Designing an antibody Fv against an archaeal TusA family sulfurtransferase

Target sequence: MVEVLDCKGMMCPMPIVQLAKKMRTMKVGDELELLSDDVGSREDVPSWCQRTGNQLVEAKESGGVFSYRIRKLK

Starting Fv: VH: EVQLVESGAEVVKPGASVKMSCKASGYDLEYYYTHWIKQTPGQGLEWIGAILALLDRTSYTQKFKVKATLTSDKSSSTAYMQLSSLTSEDSAVYFCARLAKDYHNPESYWGQGTSVTVSS VL: DIVMTQSPASLTVSLGQRATISCRASKSLLKRGNNLLHWYQQRPGQPPKLLIYLASNLDSGVPARFNGSGSGTDFTLNIHPVEEEDAATYYCQHSLEFPWTFGSGTKLEIK

The predicted pose of the binder on its target:
Amino acid sequence: MVEVLDCKGMMCPMPIVQLAKKMRTMKVGDELELLSDDVGSREDVPSWCQRTGNQLVEAKESGGVFSYRIRKLK
Amino acid sequence: EVQLVESGAEVVKPGASVKMSCKASGYDLEYYYTHWIKQTPGQGLEWIGAILALLDRTSYTQKFKVKATLTSDKSSSTAYMQLSSLTSEDSAVYFCARLAKDYHNPESYWGQGTSVTVSS
Amino acid sequence: DIVMTQSPASLTVSLGQRATISCRASKSLLKRGNNLLHWYQQRPGQPPKLLIYLASNLDSGVPARFNGSGSGTDFTLNIHPVEEEDAATYYCQHSLEFPWTFGSGTKLEIK
């Protein structure tokens, strides 16, 4: 079951702050879905995943909402 | 209690460099931009740039892109600014700060300022 | 870069009267229903202090005699009634996009 972290309404860098805080509570192998309507997340989420060594499994956009599925690897 | 404490005053010669520090306490430096602001008599407040450790990101006003370098150290909860190739025009008070941004980040905290005097 | 135009550059106001300070942005600061405009007070020899965030919200501990208003590109800081401790320089600051900029400042003197 993939937990949803809803960050709609937040502007950069708040979605990534929430993502980072949530990841600290997760176990390696867990996944979450991050929702954002901030255009900056399109650059920020991949960048954070690459920098921290976590996997961006899927990124989707529909109706101005971005959805990122992220797996904790470390 | 949130607090930003800056390093002490500097008197330096033209052409030198100076590196000043901003020690943050009461919050996790990684999650917030640390802003740097220059103030000279008669010019008010001038935004230099900001650094966010979470994304290893810096941004500068064009005027300062060559003059200033922003770094941070998460383990010591300290942000740094280096000013290079100093001239008398760089004599000023330099503040580090968290600045009000939006609904989720409405707060502001300022260091006490670092005075830099470039003596020719 | 967003230009922040403050007026007047200085004003002198008698105790108990109203001080009005204007800030105009070269671009609308309204985003998602919030005006990303903030007011700071700086007394001589001190760092700036936040007074008002998001155009109209008083920061914690700021007296009710301070009032912020406006939207989009035009903003106003009112101080009524003015007290001696209000002698300071006031700056507006936008947080819409980098580079952030401050207004040129308004020096308030009390007569």

The site on this TusA family protein includes loop residues G9 to P13, D37 and D38, and a helical surface where hydrophobic M14, I16, V17, A20 and W48 lie among charged R24, D44 and R51. Numbering is sequential along each chain. All structures and outcomes here are computational predictions about the interface, with nothing measured. Each trial mutates the parent sequence, the best design so far, which changes only where stated.

Trial 1. In CDR-H2, heavy-chain L52 touches target P13, while heavy-chain L54 rests against target I16, V17 and W48. What do L52->W and L54->D do together?

Prediction: The variant ranks far lower, with no reliable binding pose. Burying a charge in the hydrophobic patch is probably costly, and tryptophan may be too large.

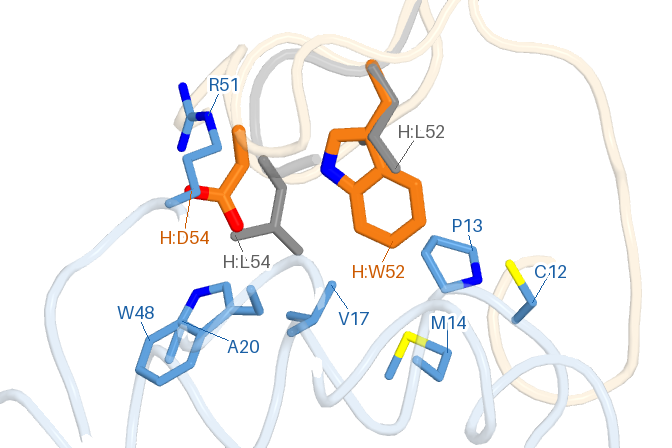
Heavy-chain L52->W and L54->D overlaid on the parent pose near target P13, V17 and W48, with old side chains gray, new ones orange and target residues blue. In every panel, a dashed line is a polar contact in that particular model; some don't hold up in repeat predictions, and the text doesn't count them.

Trial 2. Heavy-chain H104 in CDR-H3 touches target M10 and M14. Light-chain R32 in CDR-L1 touches target M11 and forms a salt bridge with D37. How do H104->Y and R32->K fare?

Prediction: The pair is predicted to be neutral. Tyrosine meets the same methionines and lysine keeps the salt bridge, so the chemistry appears largely preserved.

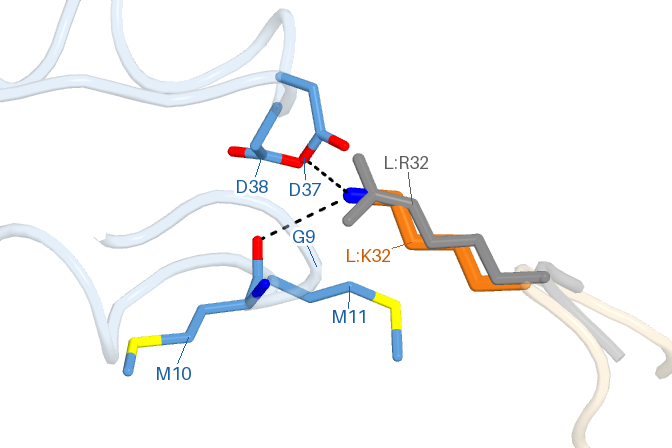
Light-chain R32->K beside target M10, M11 and D37.

Trial 3. In CDR-H2, heavy-chain L55 contacts target I16 and D44, and heavy-chain R57 pairs with that aspartate's charge. What follows from L55->Q and R57->T?

Prediction: They are expected to reduce affinity sharply, and the Fv cannot be placed with confidence. Giving up both a nonpolar side chain and a salt bridge is the likely cause.

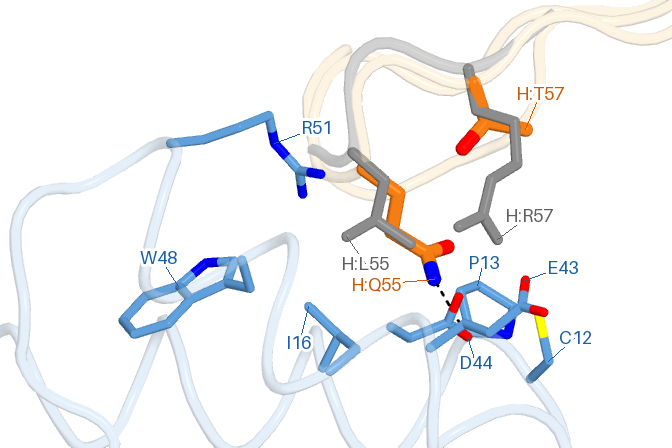
Heavy-chain L55->Q and R57->T near target I16 and D44.

Trial 4. In CDR-H1, heavy-chain E30 forms a salt bridge with target R24. Heavy-chain Y31 hydrogen-bonds to that arginine and touches target V17, A20 and K21. What about E30->R with Y31->F?

Prediction: This is predicted to be severely damaging, leaving no dependable pose. The new arginine may repel target R24, and phenylalanine lacks tyrosine's hydrogen-bonding hydroxyl.

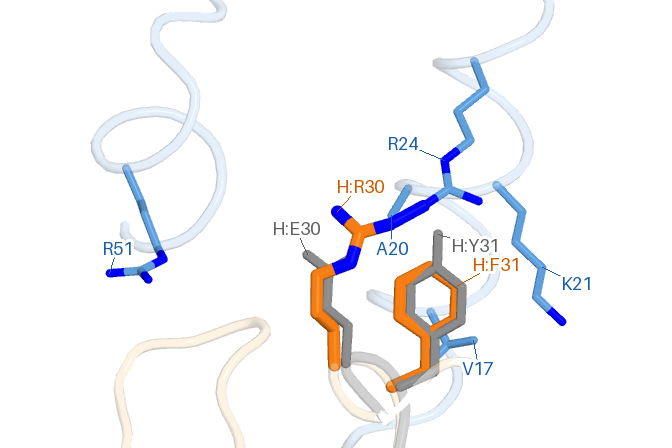
Heavy-chain E30->R and Y31->F near target V17, K21 and R24.

Trial 5. Heavy-chain E30 pairs with target R24, and heavy-chain N105 in CDR-H3 grazes target M14. What is the effect of E30->D and N105->M?

Prediction: The rank is essentially unchanged. The shorter aspartate loses the salt bridge, while methionine settles against target P13 and M14. Loss and gain may cancel, or both may matter little.

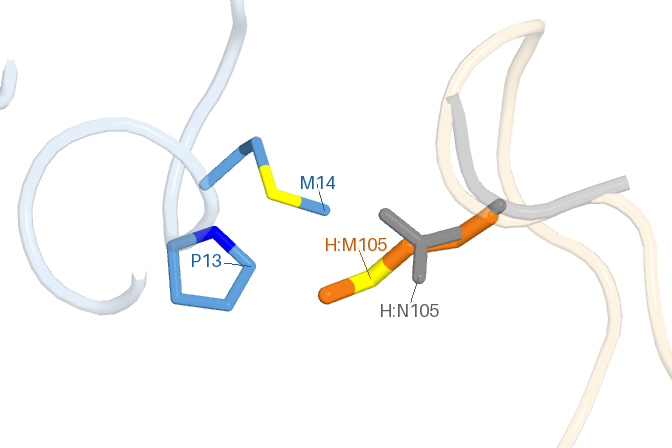
Heavy-chain N105->M beside target P13 and M14.

Trial 6. Heavy-chain R57 pairs with target D44, heavy-chain K101 in CDR-H3 hydrogen-bonds to the target C12 backbone, and light-chain K31 touches target M11. How do R57->S, K101->Y and K31->R compare?

Prediction: The variant ranks lower. Tyrosine meets target M11 and P13, and the new arginine pairs with target D38. These gains apparently cannot replace the lost links to target D44 and C12, plus a lost salt bridge between heavy-chain D28 and target R24.

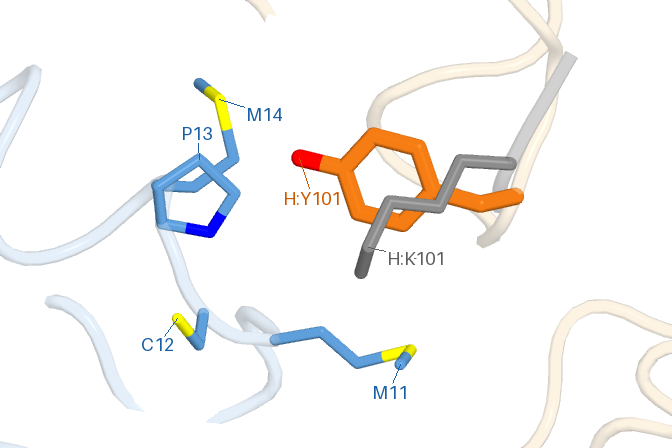
Heavy-chain K101->Y beside target M11, C12 and P13.

Trial 7. Heavy-chain L52 and L54 together cover target P13, I16, V17 and W48. What happens with L52->R and L54->Q?

Prediction: The Fv is predicted to bind much more weakly, and its placement is uncertain. Charged and polar groups probably shed water here without finding compensating partners.

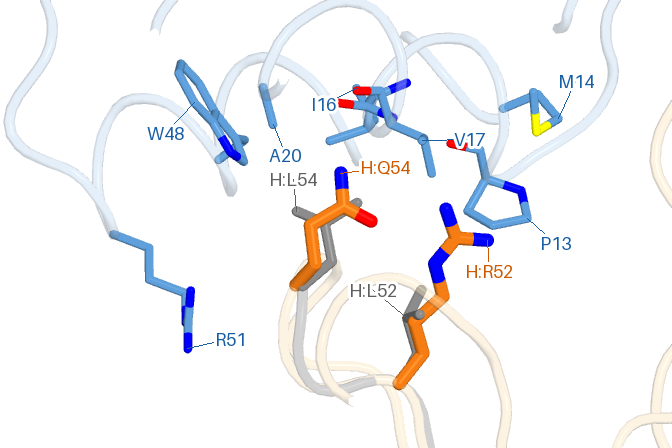
Heavy-chain L52->R and L54->Q overlaid on the parent pose near target P13, I16, V17 and W48.

Trial 8. Heavy-chain D28, heavy-chain R57 and light-chain R32 form salt bridges with target R24, D44 and D37, respectively. What do D28->F, R57->I and R32->G yield?

Prediction: The set is predicted to be strongly deleterious, and no convincing complex emerges. Removing these complementary charges probably explains it, though their separate costs are unknown.

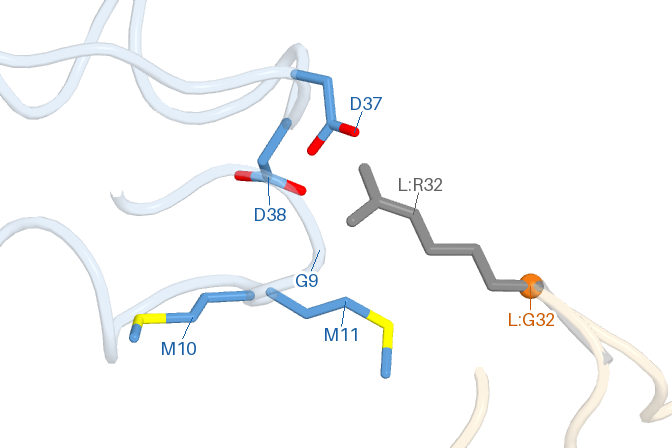
Light-chain R32->G overlaid on the parent pose near target M11 and D37.

Trial 9. Heavy-chain R57 pairs with target D44, and heavy-chain N105 just brushes target M14. Where do R57->W and N105->G leave the design?

Prediction: It ranks far lower, without a trustworthy pose. Tryptophan cannot supply the positive charge, and glycine may loosen CDR-H3.

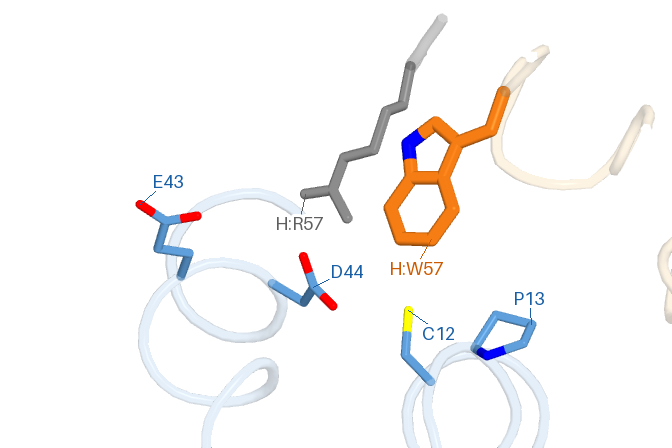
Heavy-chain R57->W near target E43 and D44.

Trial 10. Heavy-chain D102 in CDR-H3 touches target M11, and light-chain R32 engages target M11 and D37. What comes of D102->E with R32->K?

Prediction: The pair is predicted to be beneficial, and this variant becomes the parent sequence. Glutamate still touches target M11 and lysine still pairs with D37, while heavy-chain Y33 loses contact with target P13. These contacts do not explain the gain.

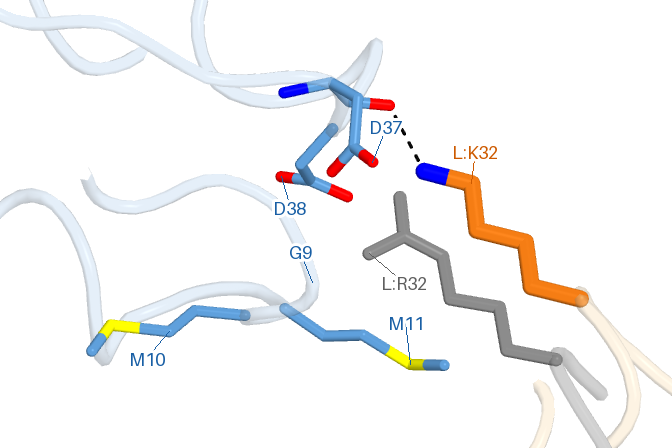
Light-chain R32->K near target G9, M11 and D37.

Trial 11. Heavy-chain E102 lies against target M11, while light-chain N34 in CDR-L1 makes no consistent contact. How do E102->S and N34->Q perform?

Prediction: They are expected to enhance affinity, and both enter the parent sequence. Serine and glutamine each touch target M11, and heavy-chain D56 gains a salt bridge with target R51. Glutamine's longer reach may help, as may removing a charge beside methionine.

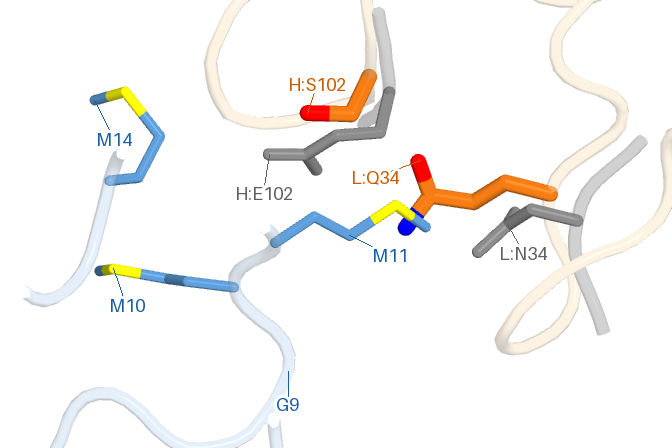
Heavy-chain E102->S and light-chain N34->Q near target M10 and M11.

Trial 12. Heavy-chain L55 now contacts target D44, and heavy-chain N105 contacts target M14. What results from L55->F and N105->M?

Prediction: The variant is predicted to bind more weakly. Phenylalanine adds target S47, methionine adds P13, and heavy-chain Y31 trades target K21 for I16 and W48. Heavy-chain L54, however, loses target I16 and V17, suggesting that the added bulk disturbs its seating.

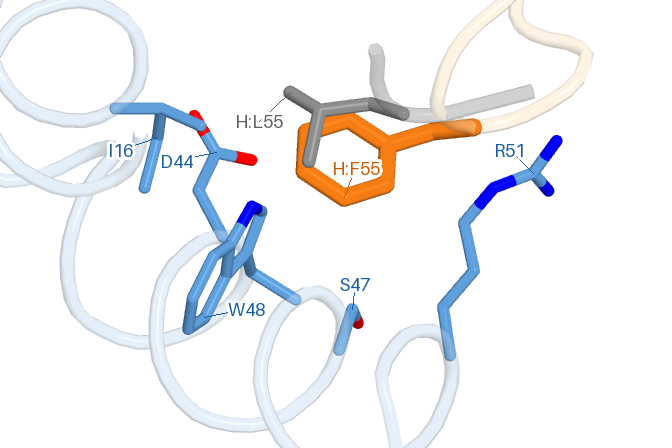
Heavy-chain L55->F near target I16, D44 and S47.

Trial 13. Heavy-chain L52 touches target P13, while heavy-chain L29 in CDR-H1 and light-chain D59 in CDR-L2 have no stable target contacts. What do L29->F, L52->F and D59->E bring?

Prediction: The combination is predicted to be advantageous and is carried into the parent sequence. Heavy-chain F52 spans target P13, I16 and V17, while the other two stay out of contact. Heavy-chain Y33, L54 and L55 gain hydrophobic contacts, although heavy-chain D56 and N105 lose their target partners. Fuller coverage of the nonpolar patch plausibly helps, but no mutation is tested alone.

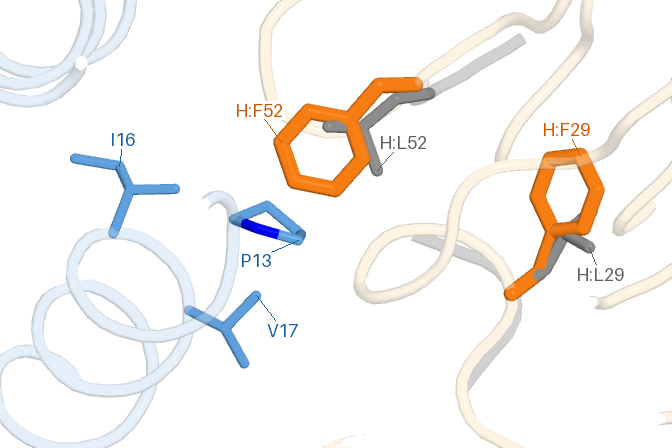
Heavy-chain L52->F and L29->F with target P13, I16 and V17.

Trial 14. Heavy-chain L54 nestles among target I16, V17, A20 and W48, and heavy-chain H104 touches target M10. What about L54->F with H104->R?

Prediction: The design ranks far lower, and its pose is unresolved. The ring may overfill leucine's space, and arginine may suit the methionine surface poorly.

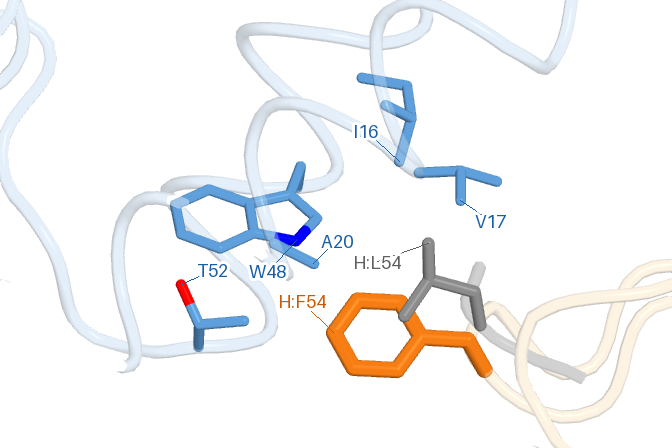
Heavy-chain L54->F near target I16, V17, A20 and W48.

Trial 15. Heavy-chain F52 covers target P13, I16 and V17, and heavy-chain R57 pairs with target D44. What is the outcome of F52->L and R57->Q?

Prediction: They are expected to reduce affinity. Leucine reaches only target P13, and glutamine offers D44 a hydrogen bond in place of a salt bridge. Either change could contribute.

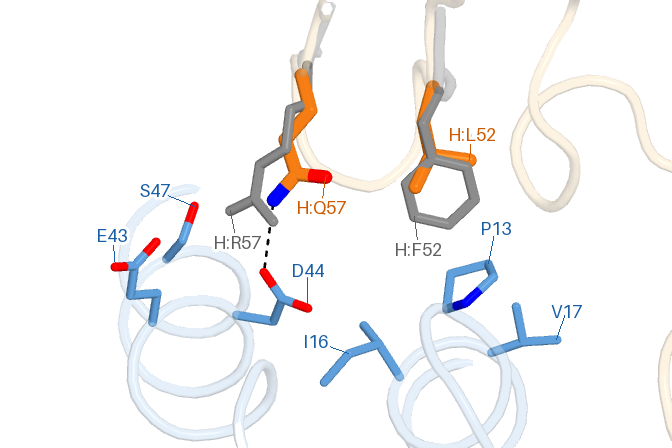
Heavy-chain F52->L and R57->Q near target P13, I16, V17 and D44.

The best design overall comes from trial 13 and ranks far higher than the start, with a confidently predicted interface. It carries heavy-chain L29->F, L52->F and D102->S, and light-chain R32->K, N34->Q and D59->E.

Final Fv: VH: EVQLVESGAEVVKPGASVKMSCKASGYDFEYYYTHWIKQTPGQGLEWIGAIFALLDRTSYTQKFKVKATLTSDKSSSTAYMQLSSLTSEDSAVYFCARLAKSYHNPESYWGQGTSVTVSS VL: DIVMTQSPASLTVSLGQRATISCRASKSLLKKGQNLLHWYQQRPGQPPKLLIYLASNLESGVPARFNGSGSGTDFTLNIHPVEEEDAATYYCQHSLEFPWTFGSGTKLEIK

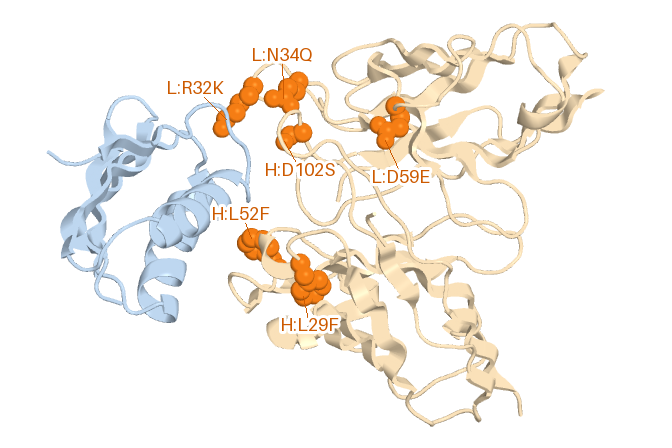
The final complex, with the target pale blue, the binder pale orange and side chains that differ from the start as orange spheres.

The predictions favor a hydrophobic center, with heavy-chain F52, L54 and L55 covering target P13, I16, V17, A20 and W48. Around it they favor complementary charges: heavy-chain R57 for target D44, light-chain lysine or arginine at 32 for target D37, and heavy-chain E30, beside hydrogen-bonding Y31, for target R24, though that last salt bridge seems less essential. Target M11 is surrounded by small, uncharged heavy-chain S102 and light-chain K31, K32, Q34 and L36, while heavy-chain K101 hydrogen-bonds to the target C12 backbone.

Because the mutations come in groups, advice on single positions is inference. On the heavy chain, the predictions disfavor variants with tryptophan or arginine at 52, polar or aromatic replacements for L54 or L55, a positive charge at 30 together with phenylalanine at 31, or any tested replacement for R57.